# Fitting a minibinder to a leucine-rich helical surface

How does a small protein cover a long, oily surface while accommodating the charged and polar groups scattered along it? That is the problem posed by this site on the Arc-like DNA binding domain-containing protein from Geomonas limicola, where helices display leucines among glutamates, glutamines and serines. Our 66-residue minibinder approaches it with two helices.

Target sequence: MGKTSVRLPAELSKKLQAEARKRGQNSGENVTVSDLIRGCIVENFRPRKSSDGDHDAVLAELKEEMFLLREHQAQLALELQALVRKLSELFPQLSTREQVDALTDGIAAVIRSLRGR

Starting binder: DDYDFDNVDFSGFSPDEADFLKSLIKSYKRLKEYAKLYGSPEFEKAAKLLSEIVINAIKLFKARRQ

All structures here are models, and every effect on binding is a computed estimate that no experiment has tested. Residues belong to the binder unless identified as the target's.

## Variant 1: Glutamine in place of Leu31, aspartate in place of Tyr38, leucine in place of Ala57

Q: What happens when helix 1 becomes more polar and helix 2 gains bulk?

A: The variant underperforms the starting design in silico. Originally, Leu31 rests against target Leu76 and Leu114, and Ala57 against target Leu103. Tyr38 meets target Leu69 and shares a backbone hydrogen bond with target Arg7. The variant cannot be placed reliably, so its contacts are unknown, but lost nonpolar packing is a plausible cause.

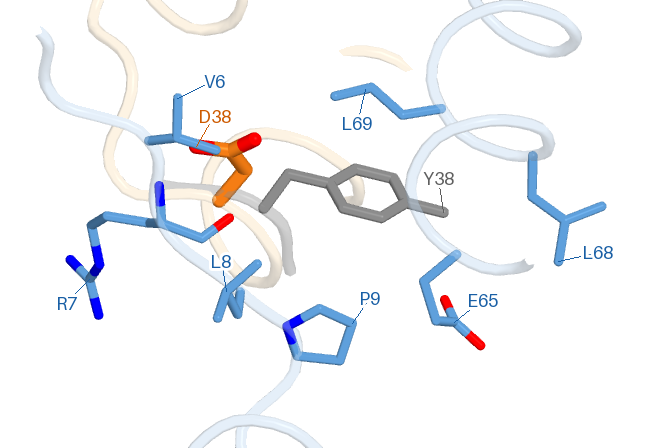
Aspartate (orange) in place of Tyr38 (gray), overlaid on the earlier pose, with target Arg7, Glu65, Leu68 and Leu69 in blue. Throughout, dashed lines are the polar contacts of just the one model drawn; the text goes by what most predictions agree on, which may be fewer bonds.

## Variant 2: Proline in place of Phe20, isoleucine in place of Leu50

Q: How do a different ring in helix 1 and different branching in helix 2 fare?

A: The pair is predicted to be deleterious. Phe20 normally covers target Leu83 and Leu87, while Leu50 only grazes target Leu80 and Val110. No dependable arrangement emerges afterward. Proline removes the aromatic surface and lacks the amide hydrogen that a helix uses, making it the likelier culprit.

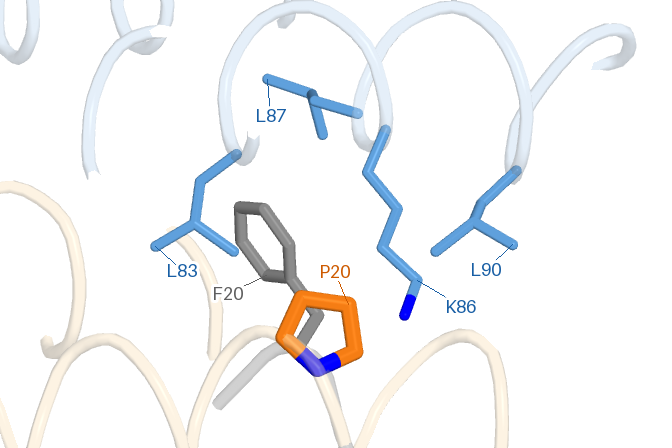
Proline in place of Phe20, overlaid on the earlier pose beside target Leu83, Leu87 and Leu90.

## Variant 3: Lysine in place of both Arg30 and Leu31, asparagine in place of Phe43

Q: What follows from adjacent lysines in helix 1 and an amide in helix 2?

A: This variant underperforms in silico, leaving the start as the running best. There, Arg30 lies against target Leu76 and forms a salt bridge with target Glu79, while Phe43 contacts target Leu69, Gln73 and Leu114. The new pose is uncertain. Stripping water from polar groups is costly, which may disfavor Lys31 and Asn43 opposite leucines.

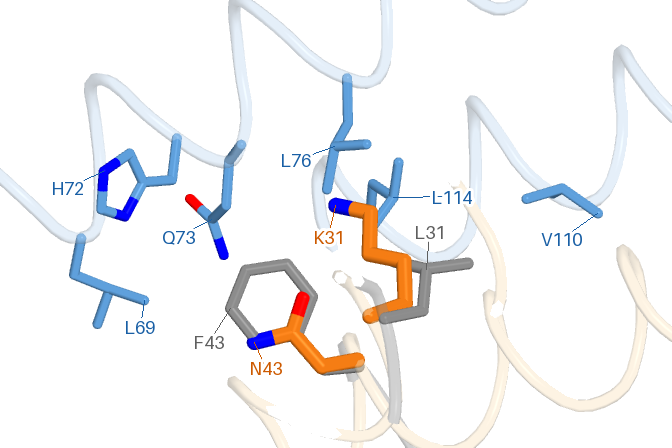
Lysine in place of Leu31 and asparagine in place of Phe43, overlaid on the earlier pose near target Leu69, Leu76 and Leu114.

## Variant 4: Isoleucine in place of Ser27, glutamine in place of Glu42

Q: Suppose helix 1 gains hydrocarbon and helix 2 sheds a charge?

A: The combination is predicted to be beneficial and becomes the running best. Ser27 only brushes the target, whereas Ile27 settles against target Glu79 and Leu80, plausibly filling spare room. Gln42 preserves a backbone hydrogen bond with target Ser113. Elsewhere, Ser14 gains a hydrogen bond to target Gln93, and Ile53 loses contact with target Ile107.

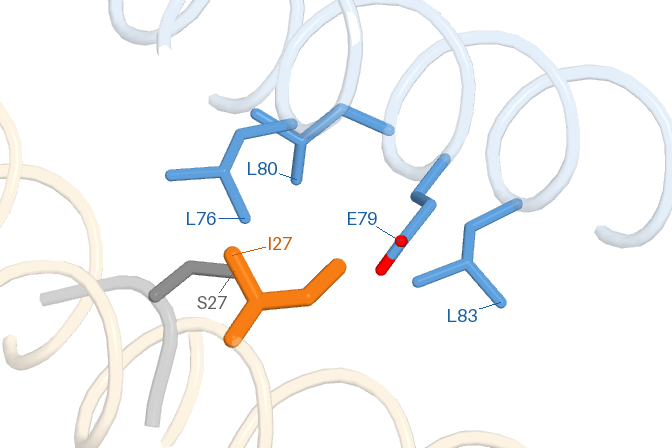
Isoleucine in place of Ser27, with target Leu76, Glu79, Leu80 and Leu83.

## Variant 5: Lysine in place of both Asp16 and Leu37, leucine in place of Asn56

Q: How does a more positive helix 1 combine with an oilier helix 2?

A: It outperforms the running best in silico, and all three changes carry forward. Leu56 reaches target Leu103, where asparagine has no steady contact. Lys16 lies against target Leu90, which aspartate only skims, and Lys37 just reaches target Glu65. The added packing may outweigh the losses, which include hydrogen bonds from Ser14 and Arg64 to target Gln93.

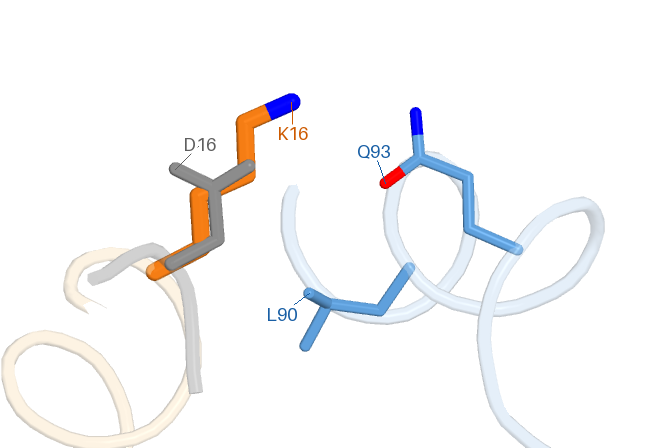
Lysine in place of Asp16, with target Leu90 and Gln93.

## Variant 6: Leucine in place of Phe20, asparagine in place of both Leu31 and Arg64

Q: What do a smaller hydrophobic group and an amide in each helix do?

A: Together they are predicted to be deleterious. Leu20 keeps target Leu83 and Leu90 but misses target Leu87, and Asn31 scarcely reaches target Leu76 and Leu114. Asn64 still meets target Leu94. Thinner coverage of the leucines seems to matter more than a new salt bridge between Asp19 and target Lys86.

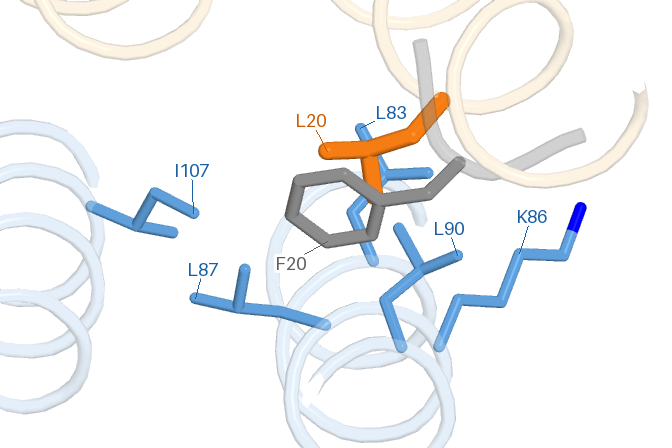
Leucine in place of Phe20, with target Leu83, Leu87 and Leu90.

## Variant 7: Alanine in place of Lys16, asparagine in place of Tyr38, methionine in place of Lys45, arginine in place of Leu60

Q: What if helix 1 side chains shrink while a charge moves along helix 2?

A: The variant underperforms in silico by a wide margin. In the running best, Lys16 meets target Leu90, Tyr38 covers target Leu69 and His72, and Leu60 covers target Gln99 and Leu103. Lys45 is peripheral. With no trustworthy new pose, we can only infer that disturbing several packing sites at once is costly.

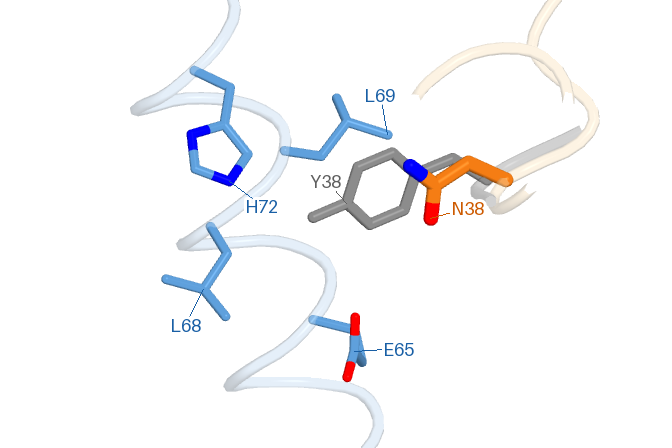
Asparagine in place of Tyr38, overlaid on the earlier pose beside target Glu65, Leu68, Leu69 and His72.

## Variant 8: Valine in place of Ile53, isoleucine in place of Leu60, asparagine in place of Arg64

Q: How does the design respond to reshaping the latter half of helix 2?

A: These changes are predicted to be beneficial, and all are kept. Val53 stays against target Gly106, and Ile60 against target Gln99 and Leu103. Where Arg64 leans on target Leu94, the shorter Asn64 hydrogen-bonds to target Ser95. Leu56 also picks up target Ala102. The new bond may help, although Asn64 does not rescue variant 6.

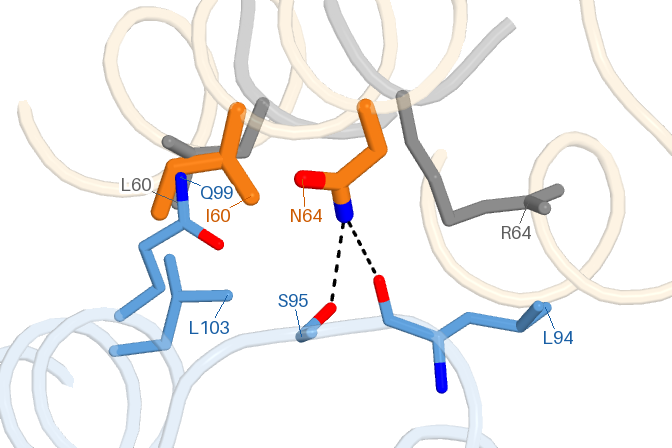
Asparagine in place of Arg64 and isoleucine in place of Leu60, with target Leu94, Ser95, Gln99 and Leu103.

## Variant 9: Leucine in place of both Tyr34 and Ile60, glutamine in place of Ala46

Q: What results when helix 1 loses a ring and helix 2 gains an amide?

A: The set is predicted to be neutral and is not adopted. Gln46 retains alanine's partners, target Ser113 and Leu114, and adds packing against the serine. Position 60 keeps its contacts. However, Leu34 holds target His72 without reaching target Leu76, and Tyr38 trades target His72 for a hydrogen bond to target Glu65. Gains and losses may cancel.

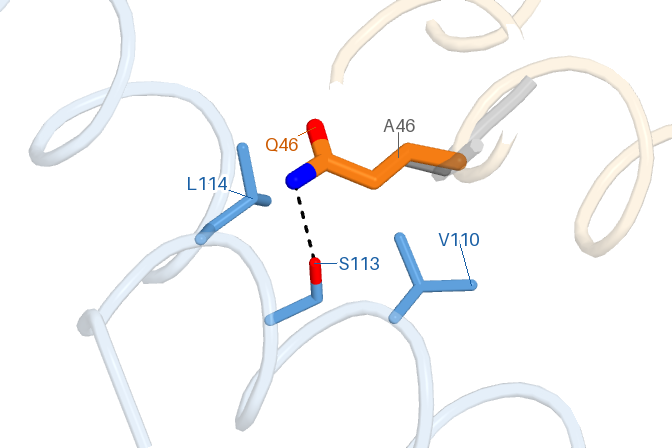
Glutamine in place of Ala46, with target Val110, Ser113 and Leu114.

## Variant 10: Arginine in place of Lys16, methionine in place of Leu49, valine in place of Ala57, tyrosine in place of Asn64

Q: How do longer or bulkier side chains across both helices compare?

A: They underperform the running best in silico. Tyr64 rests on target Gln93 but gives up the hydrogen bond to target Ser95, and Arg16 only grazes target Leu90. Val57 stays on target Leu103, while neighboring Leu56 loses target Ala102. Met49 adds contact with target Ser113, apparently too little to compensate.

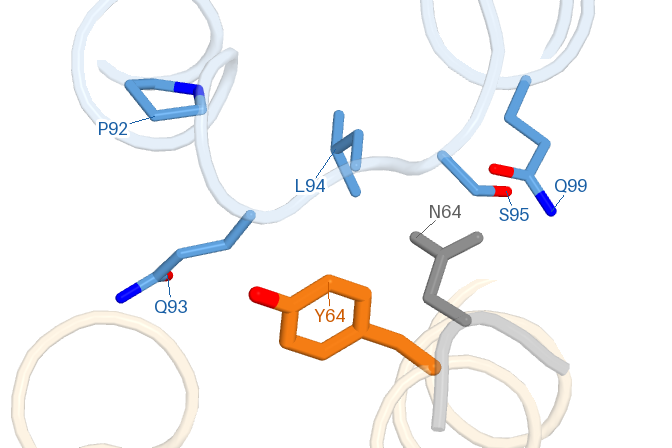
Tyrosine in place of Asn64, with target Gln93, Leu94 and Ser95.

## Variant 11: Serine in place of Asp1, methionine in place of Leu31, leucine in place of Phe43, valine in place of Ile55

Q: What comes of exchanging nonpolar shapes in both helices and removing a terminal acid?

A: The variant outperforms the running best in silico and replaces it. Flexible, nonpolar Met31 keeps target Leu76 and Leu114. Leu43 retains target Leu69 and Gln73 but releases target Leu114. Positions 1 and 55 make no steady target contact. Elsewhere, Tyr38 gains target Leu68 and Leu49 loses target Ala109. These contacts do not clearly explain the gain.

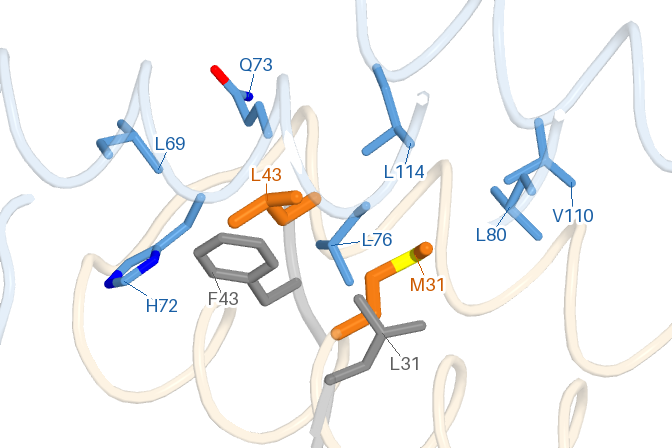
Leucine in place of Phe43 and methionine in place of Leu31, with target Leu69, Gln73, Leu76 and Leu114.

## Variant 12: Glutamate in place of Phe20, proline in place of Lys45

Q: What about an acid in helix 1 and a proline in helix 2?

A: The pair is predicted to be strongly deleterious. Phe20 spans target Leu83, Leu87 and Leu90, whereas Lys45 merely brushes target Ser113. The variant has no reliable placement. A carboxylate among leucines and a distorted helix are both plausible causes.

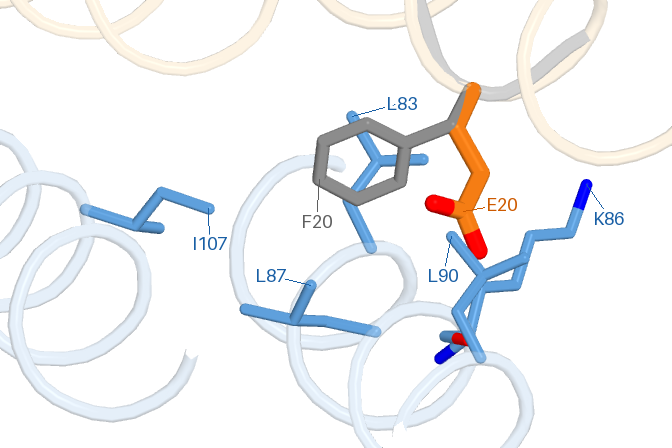
Glutamate in place of Phe20, overlaid on the earlier pose near target Leu83, Leu87 and Leu90.

## Variant 13: Aspartate in place of Ser23, alanine in place of Pro41, isoleucine in place of Val54

Q: How does an acid further along helix 1 fare alongside nonpolar exchanges in helix 2?

A: The variant roughly matches the running best in silico and is not kept. Asp23 preserves serine's contact with target Leu83 and adds a salt bridge to target Lys86. Positions 41 and 54 remain without steady target contacts, and Tyr38 loses target Leu68.

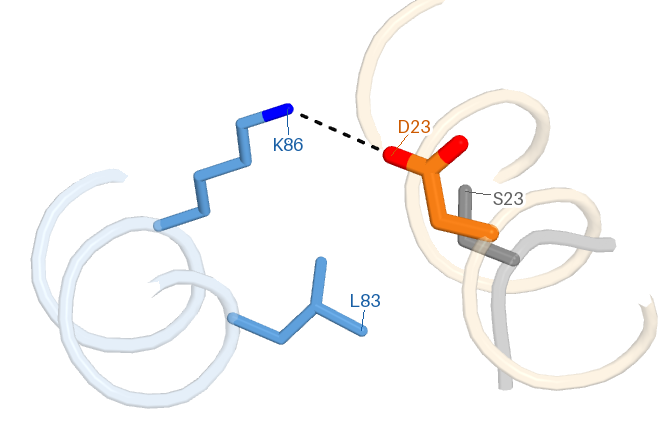
Aspartate in place of Ser23, with target Leu83 and Lys86.

## Variant 14: Arginine in place of Lys16, lysine in place of Ala57, threonine in place of Ile60

Q: Suppose helix 1 swaps one base for another while helix 2 becomes more polar?

A: In silico, this variant underperforms severely. Beforehand, Lys16 meets target Leu90, and Ala57 and Ile60 both cover target Leu103. The new contacts cannot be assigned, but a charge and a hydroxyl probably suit the latter leucine poorly.

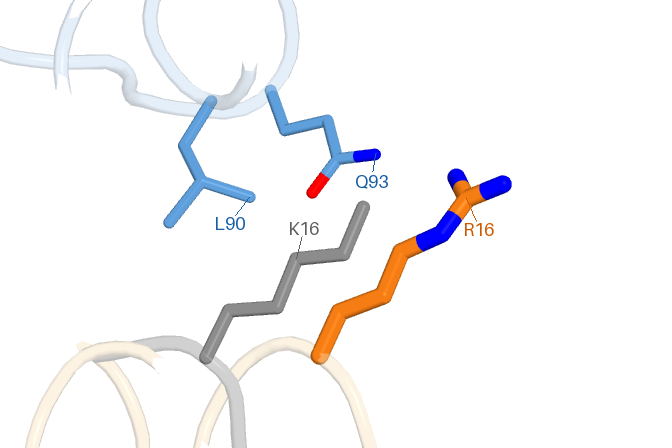
Arginine in place of Lys16, with target Leu90 and Gln93.

## Variant 15: Aspartate in place of Ser23, lysine in place of Glu33

Q: What does redistributing charge along helix 1 do?

A: The effect is predicted to be neutral, so the running best stands. Asp23 again touches target Leu83 and pairs with target Lys86, while position 33 has no steady target partner. Tyr38 loses target Leu68 and its hydrogen bond to target His72. The salt bridge may only repay these losses and the cost of shedding water.

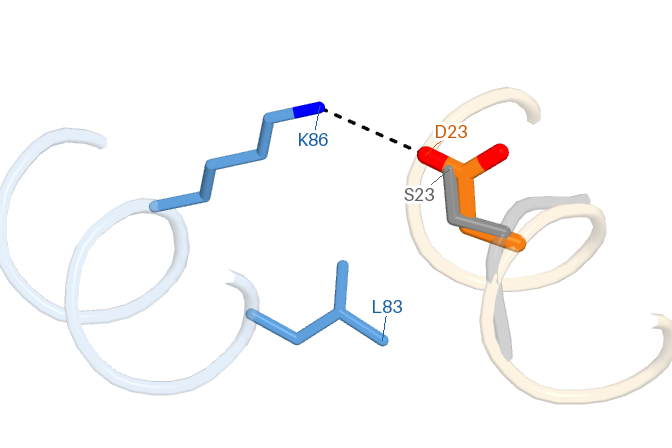
Aspartate in place of Ser23, beside target Leu83 and Lys86.

## Variant 16: Leucine in place of Pro41, glycine in place of Leu43, phenylalanine in place of Ala46, serine in place of Ile60

Q: What does redistributing bulk along helix 2 do?

A: It is predicted to be strongly deleterious. Gly43 abandons target Leu69 and Gln73, and Ser60 keeps target Gln99 but loses target Leu103. Leu41 makes no steady contact. Phe46 lies against target Ser113 and Leu114, while Gln42 loses its hydrogen bonds to their backbone, perhaps through crowding.

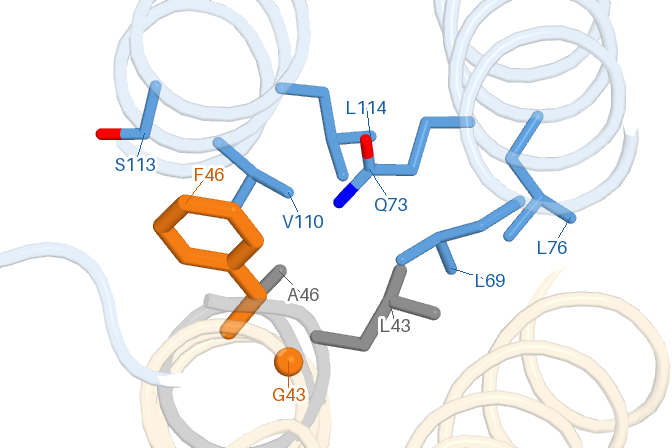
Phenylalanine in place of Ala46 and glycine in place of Leu43, with target Leu69, Gln73, Ser113 and Leu114.

## What this target wants from a binder

The overall best is variant 11, which also carries the changes from variants 4, 5 and 8. It far outperforms the start in silico, and its interface is modeled with confidence.

Final binder: SDYDFDNVDFSGFSPKEADFLKSLIKIYKRMKEYAKKYGSPQLEKAAKLLSEVVVLAIKIFKANRQ

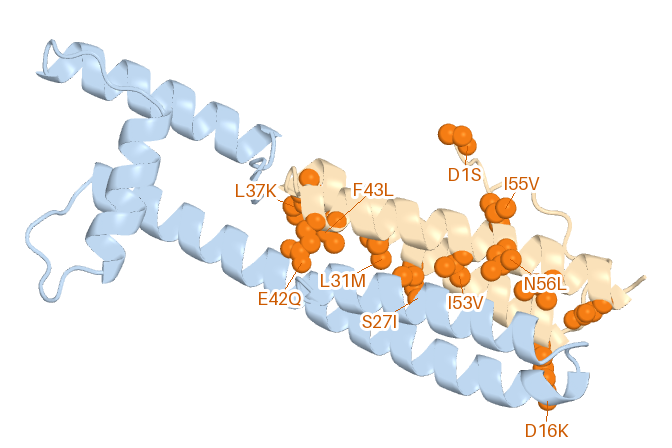
The final complex, with the target pale blue, the binder pale orange and side chains that differ from the start as orange spheres.

The predictions favor continuous nonpolar coverage, although the changes always come in groups, so lessons about single positions are inferences. On helix 1, that means aromatic Phe20 across target Leu83, Leu87 and Leu90, aliphatic Ile27 against target Leu80, and methionine or leucine at 31 between target Leu76 and Leu114. Tyr34 and Tyr38 supply broad rings around target His72.

On helix 2, they favor a hydrophobic residue at 43, with Leu56, small Ala57 and isoleucine or leucine at 60 surrounding target Leu103. Polar groups complete the modeled interface: Arg30 pairs with target Glu79, Gln42 with the backbone of target Ser113 and Leu114, and Asn64 with target Ser95.

The predictions argue against replacing Phe20, shrinking Tyr38 to a small polar residue, putting polar side chains at 31, 43 or 60, enlarging Ala57, or introducing proline within a helix. An extra salt bridge to target Lys86 brings no evident predicted gain, so covering the leucines appears to come first.